# Fitting a nanobody to a CBS domain-containing protein

A tyrosine on a helix is the landmark of this site on a CBS domain-containing protein from Myxococcia. The same helix presents charged and nonpolar side chains, and a neighboring loop adds valine, leucine and accessible backbone.

Target sequence: MGEVKVRDIMSTTLVTLDRVESVDLAEKAMTYGRIRHLPVVEGERLVGLVTHRDILRAQVSSLVALSPEERTEIKTSVPVREIMRREVRTVTPDTPVLEAARVLKENKYGCLPVVEGDKLVGIITEADFIDLVINALEREQA

Starting nanobody: DVQLQASGGGSVQAGGSLRLSCVASQNISSFLLMGWYRQVPGSQRERVALIASDDTELAGSVEGRFTISRDNAKNSIYLQMNNLKPEDSAVYYCRALARTFYWGQGTQVTVSS

All structures here are modeled, so read every effect on binding as a prediction, not a measurement. Numbering runs sequentially along each chain, without an antibody scheme.

At the start, the binder's CDR1 and CDR2 meet the helix around target Tyr32, while CDR3 lies along the loop. Binder Arg47, Glu57 and Arg95 form salt bridges with target Asp24, Lys28 and Glu21, respectively.

## The target loop and CDR1

Round 1 changes alanine 98 to glutamate and arginine 99 to leucine in CDR3, and is predicted to destabilize the complex strongly. Binder Ala98 only grazes target Val15, while Arg99 hydrogen bonds to the backbone of target Thr12 and pairs its own backbone with that of Thr16. The variant cannot be placed reliably. Losing arginine's polar side chain or adding an acid near valine could each be responsible.

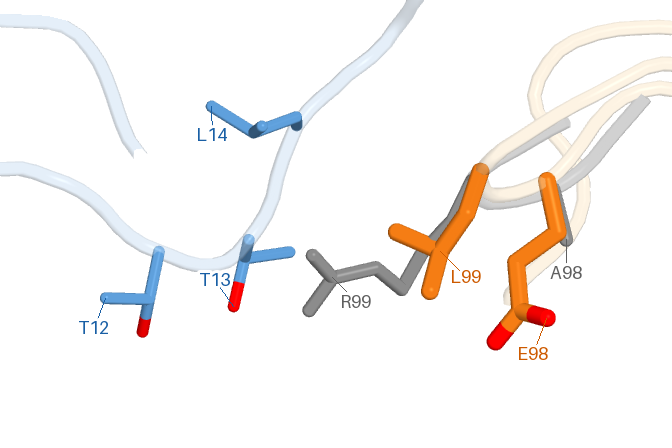
Arginine 99 to leucine and alanine 98 to glutamate, with old side chains gray, new ones orange, and target Thr12, Thr13 and Leu14 blue. Dashes in these pictures mark polar contacts in a single prediction; some don't hold up in repeat predictions, and the text doesn't count them.

In round 2, leucine 32 to isoleucine in CDR1 is predicted to stabilize the complex. Leucine rests against target Val15 and Gly33, and isoleucine keeps both while adding Ala29 and Tyr32. Branching closer to the backbone seems to fit this spot between loop and helix, although binder Leu33 loses its contact with target Tyr32. This variant becomes the working design.

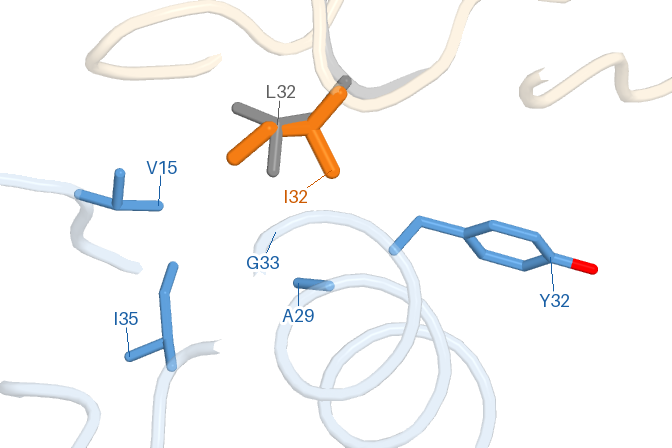
Leucine 32 to isoleucine among target Val15, Ala29, Tyr32, Gly33 and Ile35.

Round 3 pairs leucine 33 to aspartate in CDR1 with arginine 99 to glutamine, and the predicted result is a large destabilization. Binder Leu33 lightly brushes target Leu25, Lys28 and Ala29, and Arg99 bonds to target Thr16 through the backbone. No dependable arrangement emerges afterward. Glutamine could in principle keep a backbone bond, so a carboxylate on a largely nonpolar surface is a plausible problem, but neither replacement is tested alone.

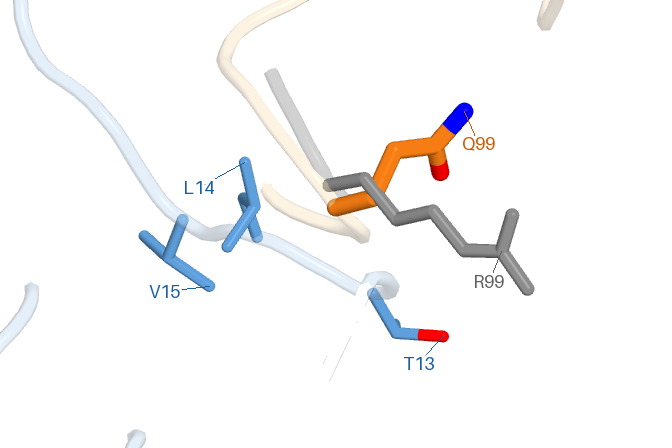
Arginine 99 to glutamine beside target Thr13, Leu14 and Val15.

Leucine 33 to tryptophan, the only replacement in round 4, is predicted to destabilize the complex severely. Leucine's light contact with target Leu25, Lys28 and Ala29 might suggest spare room, yet the tryptophan variant has no convincing binding geometry. The rigid indole is probably too large for the gap.

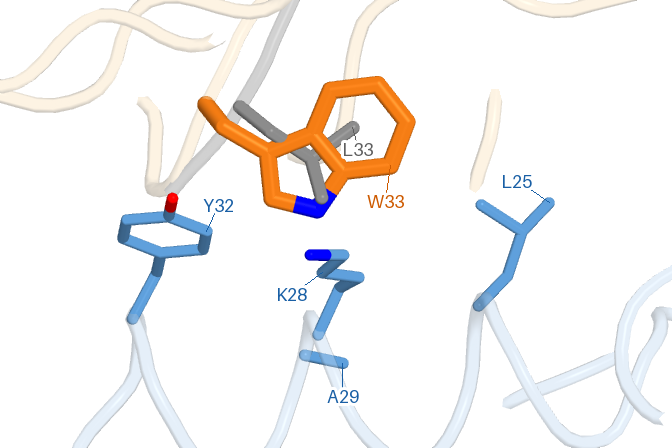
Leucine 33 to tryptophan facing target Leu25, Lys28, Ala29 and Tyr32.

Round 5 takes serine 30 to arginine and returns isoleucine 32 to leucine, a CDR1 combination predicted to destabilize the complex greatly. Binder position 32 gives up target Ala29 and Tyr32, while binder Leu33 regains the tyrosine. Reversing round 2 likely explains part of the loss. Neither serine nor arginine at position 30 touches the target consistently, so the contacts do not explain any further cost.

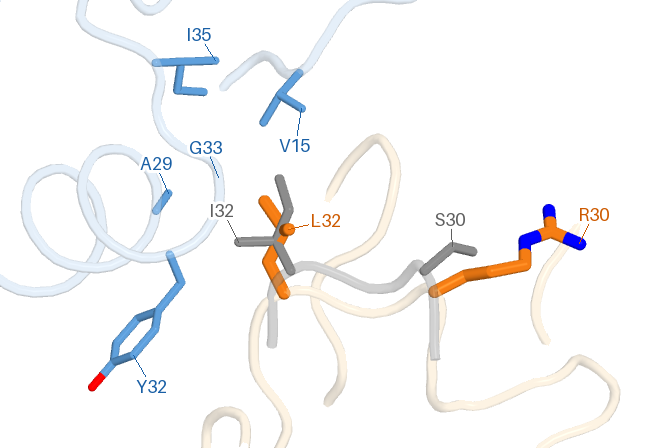
Isoleucine 32 to leucine and serine 30 to arginine, with target Val15, Ala29, Tyr32 and Gly33.

## CDR2, CDR3 and the helix face

In round 6, CDR2 receives alanine 52 to tyrosine and glutamate 57 to lysine, which together are predicted to destabilize the complex sharply. Binder Ala52 sits against target Tyr32, and Glu57 pairs with target Lys28 despite lying near the like-charged Asp24. The variant's position is uncertain. A lysine might suit target Asp24 but would repel Lys28, and a ring in place of a methyl group could crowd target Tyr32.

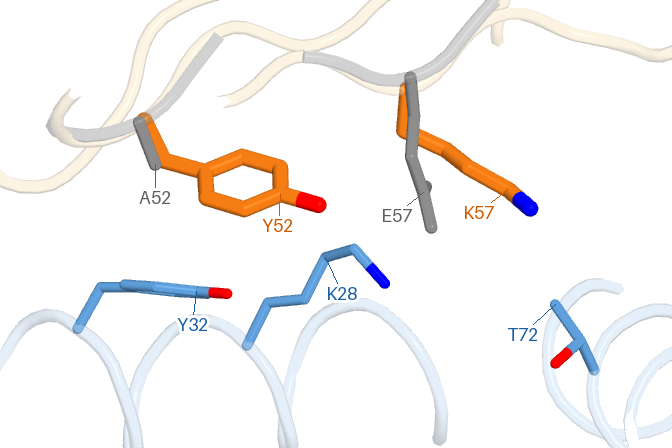
Alanine 52 to tyrosine and glutamate 57 to lysine near target Lys28, Tyr32 and Thr72.

Round 7 changes leucine 97 to serine in CDR3, and a much less stable complex is predicted. The leucine lies against target Ala29, whereas the serine variant finds no trustworthy fit. A short, polar side chain presumably cannot reach or cover that nonpolar spot.

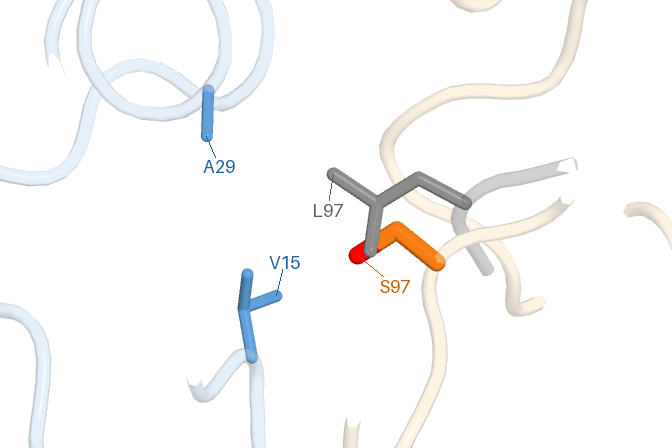
Leucine 97 to serine next to target Val15 and Ala29.

Isoleucine 32 to tyrosine and phenylalanine 101 to threonine, combined in round 8, are predicted to destabilize the complex heavily. Binder Ile32 nestles among target Val15, Ala29, Tyr32 and Gly33, while Phe101 in CDR3 covers target Leu17, Glu21 and Leu25. The new model is too uncertain to read. Overfilling the first spot and underfilling the second are both reasonable explanations.

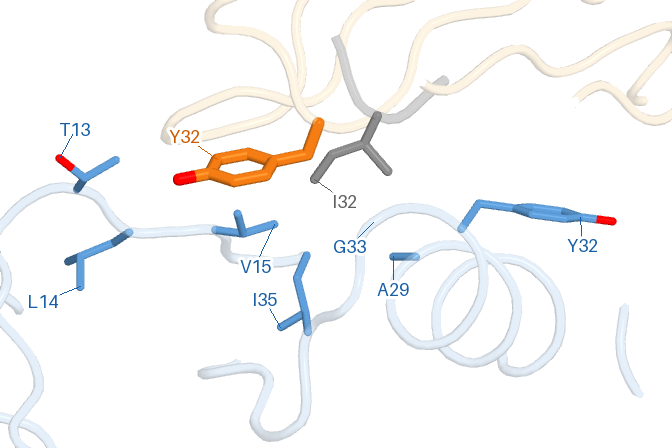
Isoleucine 32 to tyrosine, with target residues including Val15, Ala29, Tyr32 and Gly33.

For round 9, leucine 50 to alanine in CDR2 is predicted to destabilize the complex. Leucine leans on target Lys28, but alanine makes no lasting contact, and binder Arg47 in the framework now lies close to that lysine's positive charge. Lysine has a long hydrocarbon stem, so the leucine may both cover it and help keep the two charges apart.

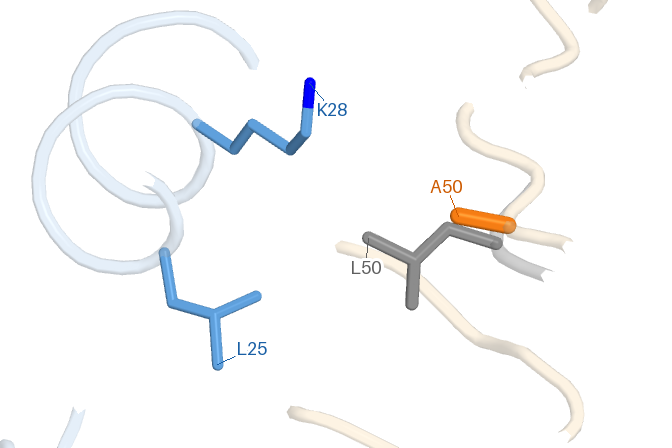
Leucine 50 to alanine opposite target Leu25 and Lys28.

Round 10 makes two CDR3 replacements, alanine 98 to valine and phenylalanine 101 to tyrosine, with a large predicted loss of complex stability. Binder Ala98 skims target Val15, and Phe101 covers target Leu17, Glu21 and Leu25. The variant does not settle into a reliable orientation. The added hydroxyl may be hard to bury, or valine's branching may disturb the CDR3 backbone, and this pair cannot separate the two.

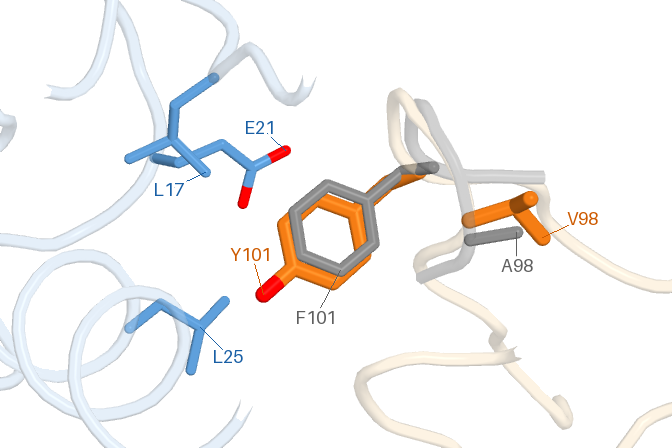
Phenylalanine 101 to tyrosine and alanine 98 to valine, with target Leu17, Glu21 and Leu25.

Alanine 98 to tyrosine, alone in round 11, is predicted to stabilize the complex. Like alanine, the tyrosine hardly reaches target Val15, but neighboring binder Arg99 gains a contact with target Thr13. The benefit may therefore be indirect, through the conformation of CDR3. Tyr98 joins Ile32 in the working design.

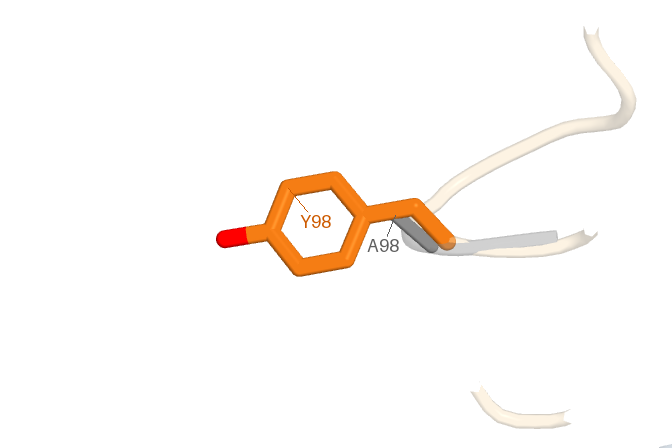
Alanine 98 to tyrosine, with no target residue near enough to be drawn.

## Around target Ala29 and Tyr32

Round 12 combines leucine 33 to isoleucine in CDR1 with serine 53 to glycine in CDR2, and is predicted to stabilize the complex. Binder Leu33 by now rests on target Lys28, and isoleucine extends that contact to Ala29. Binder Arg47 also gains target Leu25, and binder Leu97 gains target Leu17. Position 53 only grazes target Tyr32 with either residue. Isoleucine's shape or glycine's flexibility could allow the closer seating, and both replacements enter the working design.

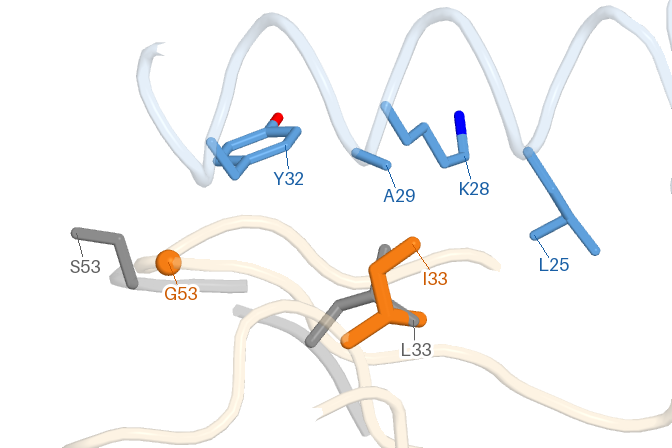
Leucine 33 to isoleucine and serine 53 to glycine near target Leu25, Lys28, Ala29 and Tyr32.

In round 13, isoleucine 32 to valine with tyrosine 98 to phenylalanine is predicted to destabilize the complex strongly. Valine keeps target Tyr32 and Gly33 but loses Val15 and Ala29, and binder Arg47 slips off target Leu25. Phenylalanine, like tyrosine, just brushes target Val15. Binder Arg99 gains a backbone hydrogen bond with target Thr16 and binder Glu57 moves away from target Asp24, evidently without compensating. The contacts point toward valine being too short, though the missing hydroxyl at position 98 may also matter.

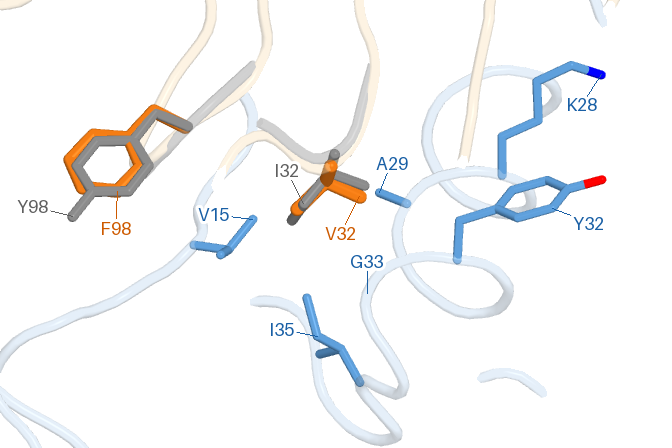
Isoleucine 32 to valine and tyrosine 98 to phenylalanine, with target residues including Val15, Ala29, Tyr32 and Gly33.

Round 14 changes isoleucine 33 to threonine, and the prediction is a destabilized complex. Isoleucine's contacts with target Lys28 and Ala29 disappear, as do those of binder Arg47 with target Leu25 and binder Leu97 with target Val15. Threonine branches at the same carbon as isoleucine, which suggests that this position also needs length and nonpolar character.

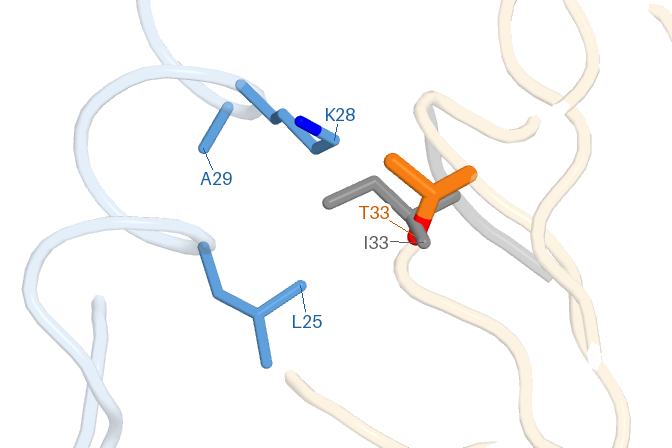
Isoleucine 33 to threonine facing target Leu25, Lys28 and Ala29.

Alanine 52 to serine and phenylalanine 101 to glycine, in round 15, are predicted to destabilize the complex greatly. Serine still sits against target Tyr32, but glycine abandons target Leu17 and Leu25 and only skims Thr16 and Glu21. The rest of the interface shifts too. Target Tyr32 gains a contact with binder Ile33 and switches its hydrogen bond from binder Asp55 to Glu57. Binder Ile32 loses target Ala29, and binder Arg47 leaves target Leu25 and approaches the like-charged Lys28. Removing the ring is the likelier cause, although serine's share is unknown.

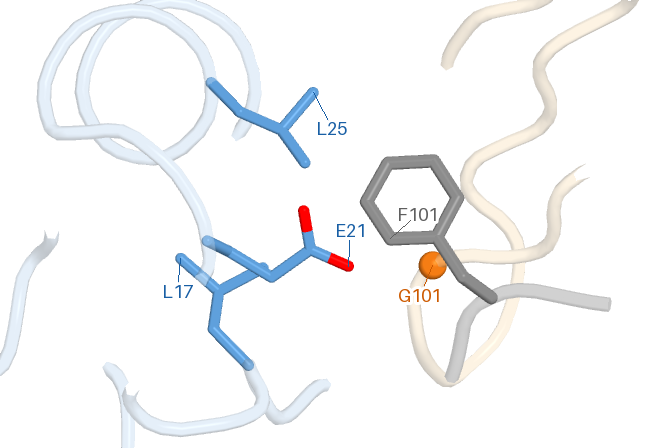
Phenylalanine 101 to glycine beside target Leu17, Glu21 and Leu25.

## The whole interface

The best design is the one from round 12, carrying leucine 32 to isoleucine, leucine 33 to isoleucine, serine 53 to glycine and alanine 98 to tyrosine. Its interface is modeled with confidence, and its complex is predicted to be much more stable than the starting one.

Final nanobody: DVQLQASGGGSVQAGGSLRLSCVASQNISSFIIMGWYRQVPGSQRERVALIAGDDTELAGSVEGRFTISRDNAKNSIYLQMNNLKPEDSAVYYCRALYRTFYWGQGTQVTVSS

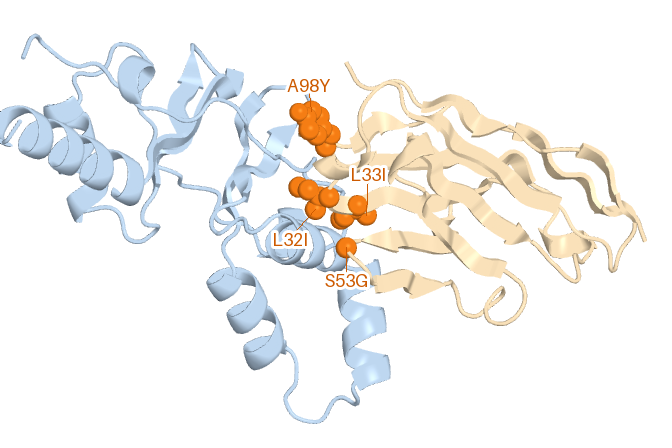
The final complex, with the target pale blue, the binder pale orange, and side chains that differ from the start as orange spheres.

The predictions favor closely fitted nonpolar side chains at the center of this interface. On the binder, that means isoleucines at 32 and 33 around target Ala29, Leu50 along target Lys28, Leu97 against target Val15, Leu17 and Ala29, and Phe101 over target Leu17 and Leu25. Binder Tyr98 is favored despite little direct contact, while Gly53 is supported only in company with Ile33.

Around that center, the favored design keeps a small Ala52 and a hydrogen-bonding Asp55 against target Tyr32, and pairs the backbone of its Arg99 with target Thr16. Its Arg47, Glu57 and Arg95 complement the charges of target Asp24, Lys28 and Glu21. None of these surrounding positions is tested alone.

The predictions argue most directly against tryptophan or threonine at binder position 33, alanine at 50 and serine at 97. Paired replacements also suggest avoiding valine or tyrosine at 32, an acid at 33, a bulky 52 together with a positive 57, and departures from phenylalanine at 101.